Student: A phenylalanine sits one place from the end of the target, the class three stress gene repressor from Negativicutes. What could a binder do with it?

Tutor: An aromatic ring offers a broad, greasy face for other side chains to rest against, provided a binder can reach it. All the structures and binding outcomes we discuss are computed by a prediction model, and none is measured.

Student: Here is the target: MSNIADLIEDYILRRLAAEQNRKVELKRSDIADEISCAPSQISYVLSTRFTQDKGFVVESRRGLGGFIRIGRVPLQDLIYQDILAKINTETTFDDFRNIIHYLYKREIIKKREAALMLQTISVVFDKLKPDDRVELMKSLILTLANFA

And here is the starting minibinder, 68 residues long: SAVEDFIRFLRSEGLNRDQTLAFLMLHAKAIVLADGHGLSREEIRRILEKAEERFKELIDEVEREESQ

Co-folded model of the target and the binder:
Amino acid sequence: MSNIADLIEDYILRRLAAEQNRKVELKRSDIADEISCAPSQISYVLSTRFTQDKGFVVESRRGLGGFIRIGRVPLQDLIYQDILAKINTETTFDDFRNIIHYLYKREIIKKREAALMLQTISVVFDKLKPDDRVELMKSLILTLANFA
Amino acid sequence: SAVEDFIRFLRSEGLNRDQTLAFLMLHAKAIVLADGHGLSREEIRRILEKAEERFKELIDEVEREESQ
């Protein structure tokens, strides 16, 4: 028999899967009725099991008809966030080239997008101060993240 | 012009208007950061703002050609 926290988690995951892991809005009362749980148990599960570092975005609202909105963070956004966090003043052109190749191999970007980005930065990389290199590399990654 | 030819190239690669503008602005930023020795951050911002206005006009011209 699963404990109450496991039942709450499973209910939420099933509801999210029914929306193809996009975004679901749930009433706290519906969860409490289905699982026979206290509101504090729902809050505990949300705060411990549906966190951003585990790939979720949770929005909670209080008041009449209180709602919980839960969605998954898309994998591509997590990849871009990780890349942006690792780029610093010690990042070399070779490091950046490897990042772009990784995005290409994962089919996140197209070959021509990869080639254009590398061409842009290769022309100027050695002329830039380290802080400007970081700014430009991050700008390139953010531009790729916004491409459809 | 050379910029219009570059816009036509980007459009032929499948970039929409916003993507084309973003890529032009990336190139402008790279050039200004690399060659703008002695420019203040405010001067850089103003240069890029003017470049953006001009790029939008040039994209508009290329888009008019595409619709003919």

Tutor: That is our first template, meaning the best design so far, on which each variant is built and against which it is judged. It has no reliably predicted position on the target.

Student: Should the binder substitutions E13Q, F23Y and H27L go forward for affinity maturation?

Tutor: No; they seem to undermine predicted binding. E13Q removes a charge from helix 1, while in helix 2 F23Y adds a hydroxyl and H27L replaces a polar ring with a greasy branch. Neither design docks convincingly, so there are no contacts to explain the loss.

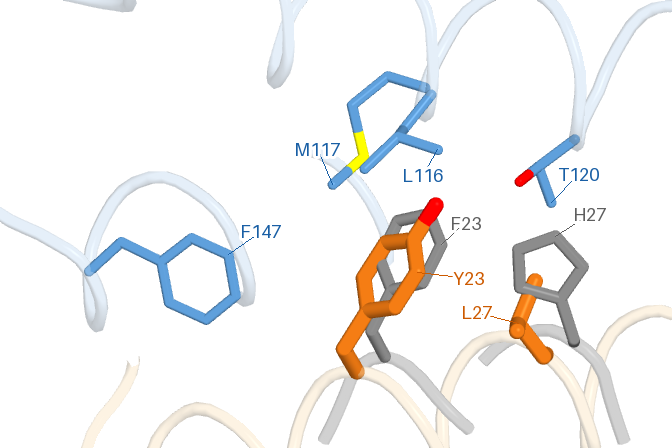
F23Y and H27L near target L116, M117, T120 and F147, with old side chains gray, new ones orange and target residues blue. Here and below, any dashes link polar atoms that lie close in one sampled model; the text follows the consensus of the predictions, so the two can differ.

Student: How do you rate Q19N, L26M, K29E and R41E?

Tutor: Harmful, most likely, going by the prediction. In helix 2, an amide gets shorter and a leucine gives way to flexible methionine. The other two substitutions turn positive charges negative in helices 2 and 3. The placement stays uncertain, and the blame cannot be divided.

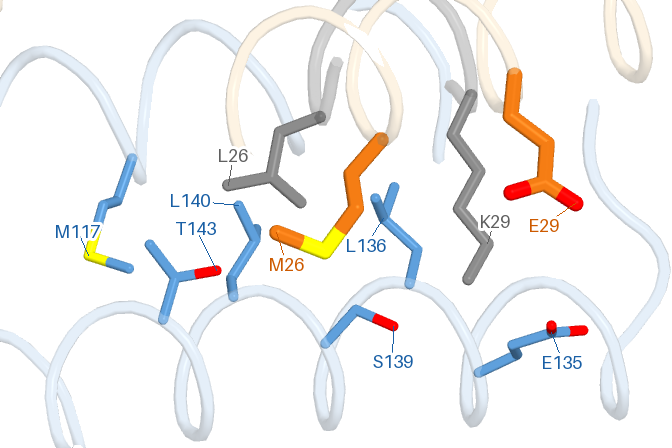
L26M and K29E with target M117, E135, L136, S139, L140 and T143.

Student: With F9N, Q19F, D35S and R41S, is binding tightened or loosened?

Tutor: Loosened, by the look of the model. Helix 1 loses an aromatic ring, helix 2 gains one, and two charged residues become serine. F9N might weaken the binder's own packing, but that is a guess without a dependable complex.

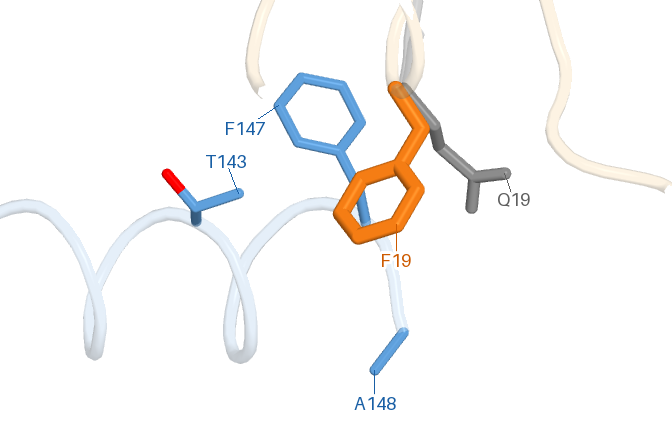
Q19F with target T143, F147 and A148.

Student: Do L33F and R41L give the target a stronger partner than the template?

Tutor: No, a weaker one is predicted. Both add hydrophobic surface, in helices 2 and 3 respectively. Such surface generally helps when it meets a matching patch, and no definite fit emerges here.

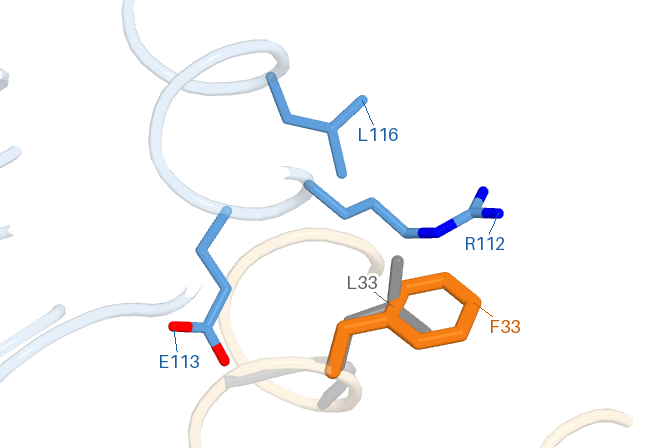
L33F with target R112, E113 and L116, the two designs superimposed.

Student: E13W, L26Y, L33N and R41S: keep or toss?

Tutor: Toss; computed binding worsens. Large aromatics enter helices 1 and 2, while positions 33 and 41 become small and polar. The binder still has no settled place on the target, so I cannot trace the loss to a contact.

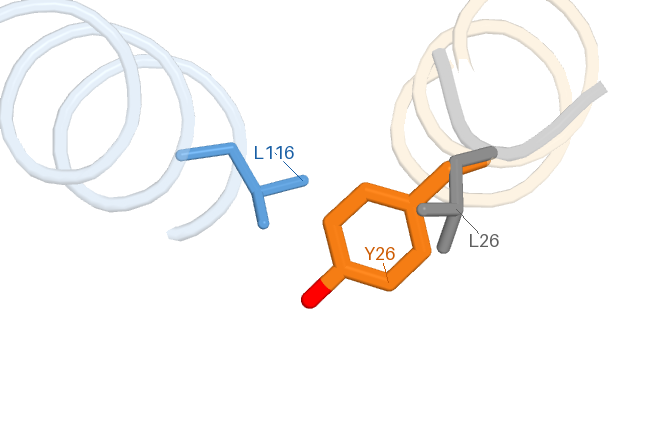
L26Y with target L116, the two designs superimposed.

Student: Should E13L, L26I and L33I advance?

Tutor: No; they are expected to weaken binding. E13L trades an acid for a hydrocarbon. Isoleucine matches leucine in size but branches closer to the backbone, which helices tolerate less well. That could matter in helix 2, though the docking is too uncertain to say.

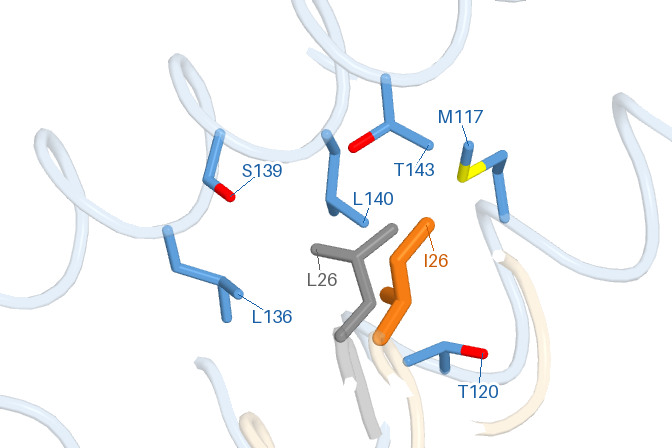
L26I with target M117, T120, L136, S139, L140 and T143.

Student: What is your rating of L26R, H27I, K29R and D35T?

Tutor: Most likely harmful to modelled binding. All lie in helix 2, which gains a positive charge at 26, keeps one at 29, loses a negative one at 35 and becomes greasier at 27. No trustworthy interface results.

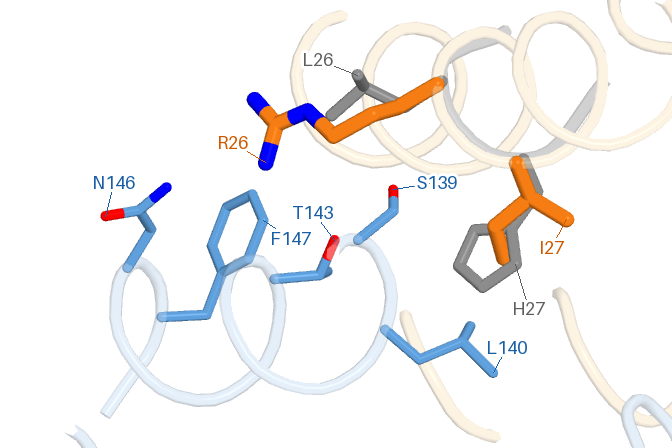
L26R and H27I with target S139, L140, T143, N146 and F147, the two designs superimposed.

Student: Suppose E13Q, F23Y and H27L return, joined by K29L. Tighter or looser?

Tutor: Looser than the template, the prediction suggests. Swapping the helix 2 lysine for leucine removes another charge, but it neither rescues that trio nor settles where the binder sits.

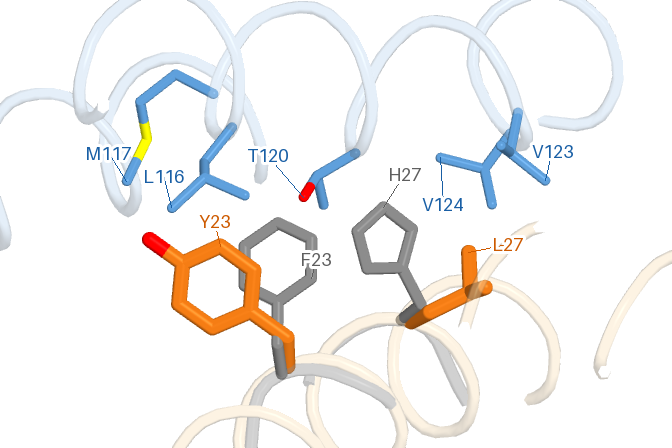
F23Y and H27L with target L116, M117, T120, V123 and V124, the two designs superimposed.

Student: Would F9I, L15E, A22G and A34D make a stronger partner?

Tutor: No, a weaker one, as modelled. Acids replace a leucine in the loop after helix 1 and an alanine in helix 2. Position 9 loses its ring, and glycine at 22 may make helix 2 less stable. Again there are no reliable contacts to consult.

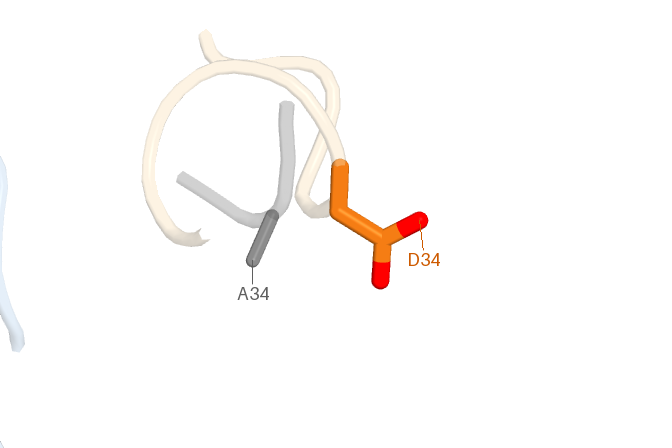
A34D with the two designs superimposed and no target residue close enough to draw.

Student: Keep or toss L33I with R41K?

Tutor: Toss; predicted binding declines. Both are conservative, retaining a hydrophobic side chain in helix 2 and a positive one in helix 3. The binding position remains unresolved, and so does the reason.

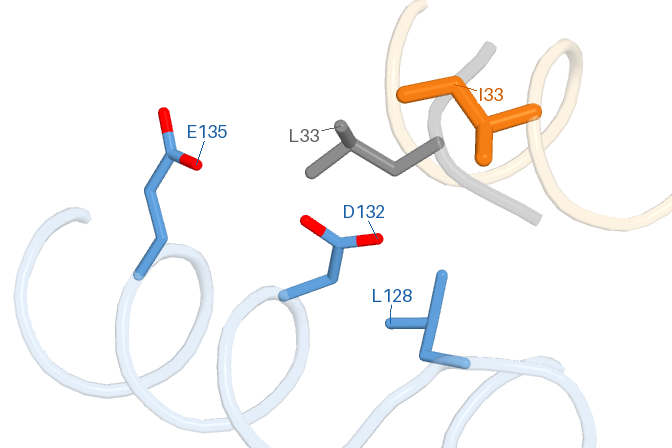
L33I with target L128, D132 and E135.

Student: Do L26N and K29E belong in the next round?

Tutor: No; they appear to reduce computed binding. They put an amide in place of a leucine and reverse a charge about one turn along helix 2. With neither design firmly placed, I cannot tell which matters.

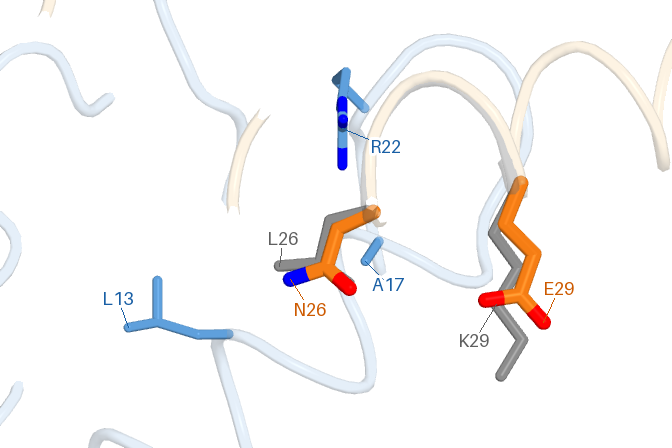
L26N and K29E with target L13, A17 and R22, the two designs superimposed.

Student: Rate E13D, L15Y, L26N and K29T for me.

Tutor: Probably harmful, according to the model. The helix 1 acid shortens, the loop gains an aromatic ring, and helix 2 takes two small polar residues. This variant also lacks a credible docking, and its group result says little about any single member.

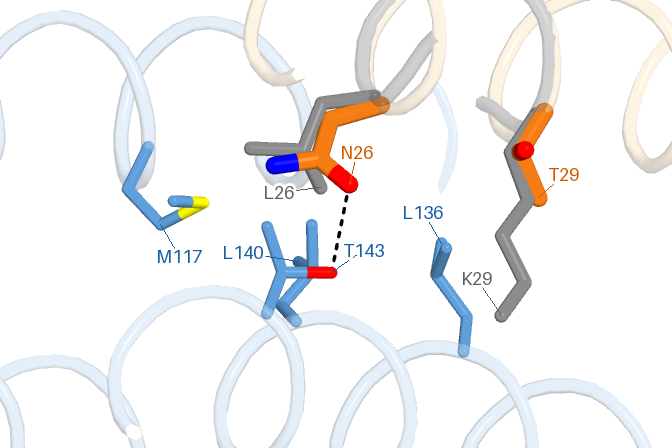
L26N and K29T with target M117, L136, L140 and T143, the two designs superimposed.

Student: With L15F, Q19E, I31G and E52A, is binding tightened or loosened?

Tutor: Greatly tightened, by the look of the prediction, and this variant becomes the template. The binder now takes up a definite position. Its loop residue F15 lies against target E113 and L116, and E19 in helix 2 rests on target F147, that phenylalanine near the chain's end. G31 in helix 2 and A52 in helix 3 make no lasting contact with the target.

The ring at 15 plausibly covers more of the target's leucine than the old side chain could. However, E19 sits near the like charge of target E113, hardly an ideal pairing, and G31 or A52 might alter how the binder's helices fit together. The credit belongs to the whole set.

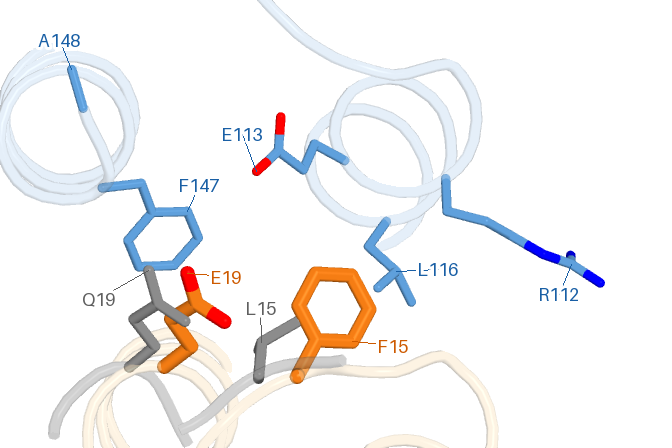
L15F and Q19E with target R112, E113, L116, F147 and A148.

Student: Do L58E and E63I give the target a stronger partner than this template?

Tutor: Yes, a stronger one is predicted, so both are carried forward. These helix 3 positions have no steady contact with the target before or after. In effect, an acid and a hydrophobic residue change places, which might suit the binder's fold, but the contacts do not explain the gain.

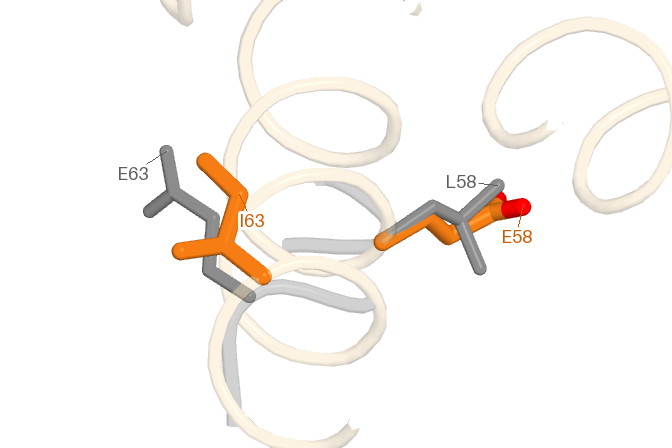
L58E and E63I with the two designs superimposed and no target residue close enough to draw.

Student: F9M and H27F: keep or toss?

Tutor: Toss; modelled binding worsens sharply. Binder position 9 only grazes target L116 with either side chain. H27 just brushes target T120, whereas F27 presses against it. Meanwhile binder L10 loses its packing against L116, and binder E13 gives up a backbone hydrogen bond to target R112, leaning against that residue instead.

Perhaps the larger ring at 27 or the missing ring at 9 shifts helix 1. Either way, closer contact at one spot can come with losses elsewhere.

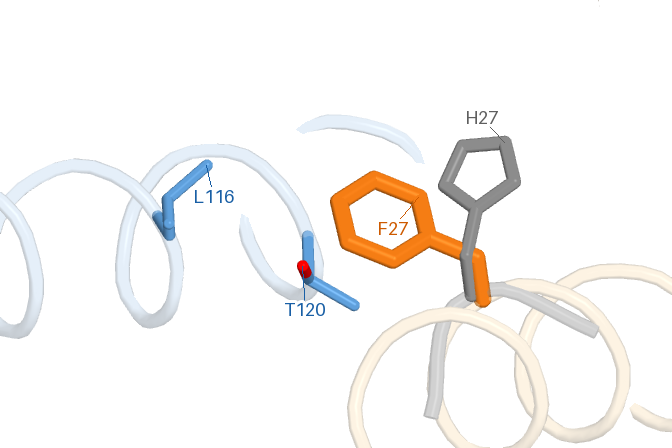
H27F with target L116 and T120.

Student: Should E4L, H37G, R45A and R64E go on to maturation?

Tutor: No; they seem to undermine predicted binding. E4L is in helix 1, H37G in the loop after helix 2, and the others in helix 3. None of these positions holds a contact with the target in either design, yet binder L10 again comes away from target L116. That suggests an indirect effect on how helix 1 sits.

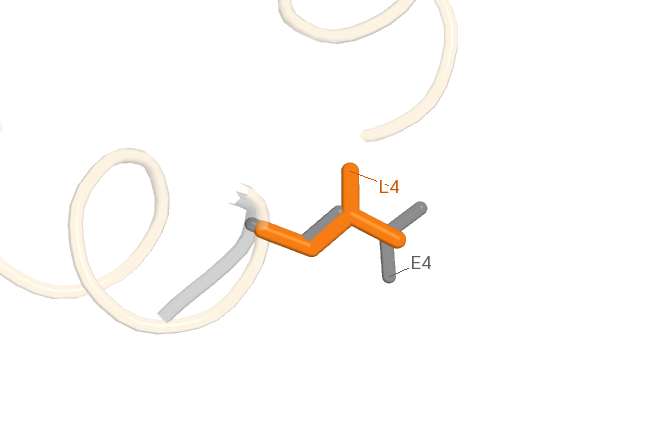
E4L, with no target residue close enough to draw.

Student: How would you rate D18V, E19Y, L26Y and A30L?

Tutor: Very harmful, most likely: predicted binding falls steeply and the binder no longer docks reliably. All are in helix 2. In the template, D18 has no steady partner and E19 lies on target F147. L26 nestles among target M117, S139, L140 and T143, while A30 fits against target V124 and L136.

Tyrosine and leucine may be too bulky for those last two places. E19Y does remove the like-charge pairing with target E113, but any benefit is hidden in the combined result.

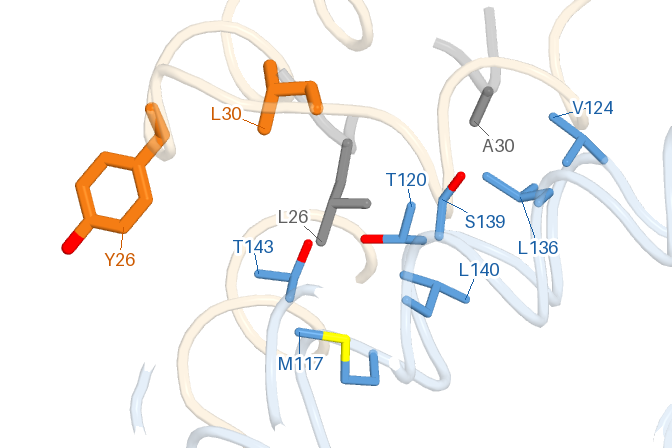
L26Y and A30L with target M117, T120, V124, L136, S139, L140 and T143, the two designs superimposed.

Student: With S1N, M25N and I44K, is binding tightened or loosened?

Tutor: Tightened, to judge by the model, and these are carried forward. Position 1 at the binder's tip and position 25 in helix 2 stay clear of the target. In helix 3, I44 had no steady contact, while K44 lightly touches target D132. Binder L33 also gains packing against target E135.

A lysine could be welcome beside that acidic patch, although the touch is faint and no variant tests I44K alone.

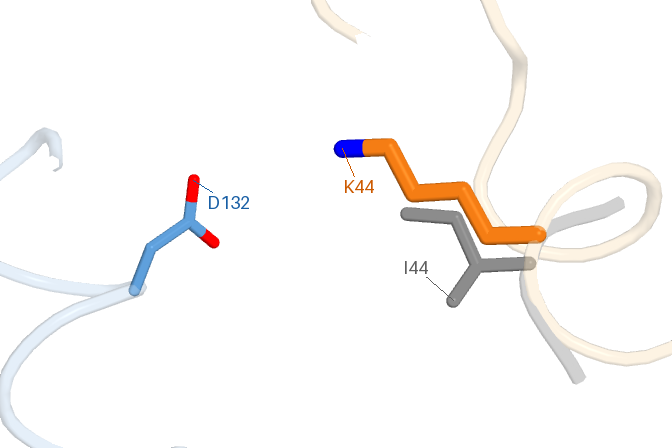
I44K with target D132.

Student: Which design comes out best overall?

Tutor: That last variant, which carries S1N, L15F, Q19E, M25N, I31G, I44K, E52A, L58E and E63I. It is predicted to bind far better than the start, with a confidently modelled interface.

Its sequence is: NAVEDFIRFLRSEGFNRDETLAFLNLHAKAGVLADGHGLSREEKRRILEKAAERFKEEIDEVIREESQ

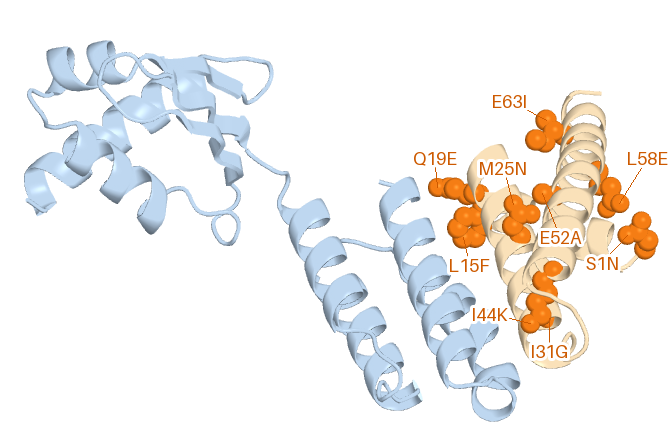
The final complex, with the target pale blue, the binder pale orange and side chains that differ from the start as orange spheres.

Student: So what does this target want from a binder?

Tutor: The predictions favor a mostly hydrophobic face on helix 2, laid against the target's helices and supported by helix 1 and the loop between. Binder L10, F15 and F23 gather around target L116, with F15 also reaching R112 and E113, and F23 reaching M117. Binder E19, A22 and F23 meet target F147. Leucine at binder position 26 fills the space among target M117, S139, L140 and T143, and binder H27 rests on T120. Small alanines appear to suit binder positions 30 and 34, the first against target L136 and the second against V124 and K127.

Complementary charges finish the interface. Binder K29 forms a salt bridge with target E135 and a hydrogen bond with S139, binder D35 pairs with target K127, and binder L33 lies across target D132 and E135.

The predictions argue against extra bulk at binder positions 26, 27 and 30, and against changes that pull L10 off target L116. The final contacts also suggest keeping the charges at 29 and 35. Every substitution came in company, so these preferences are inferences, and positions away from the interface can sway predicted binding too.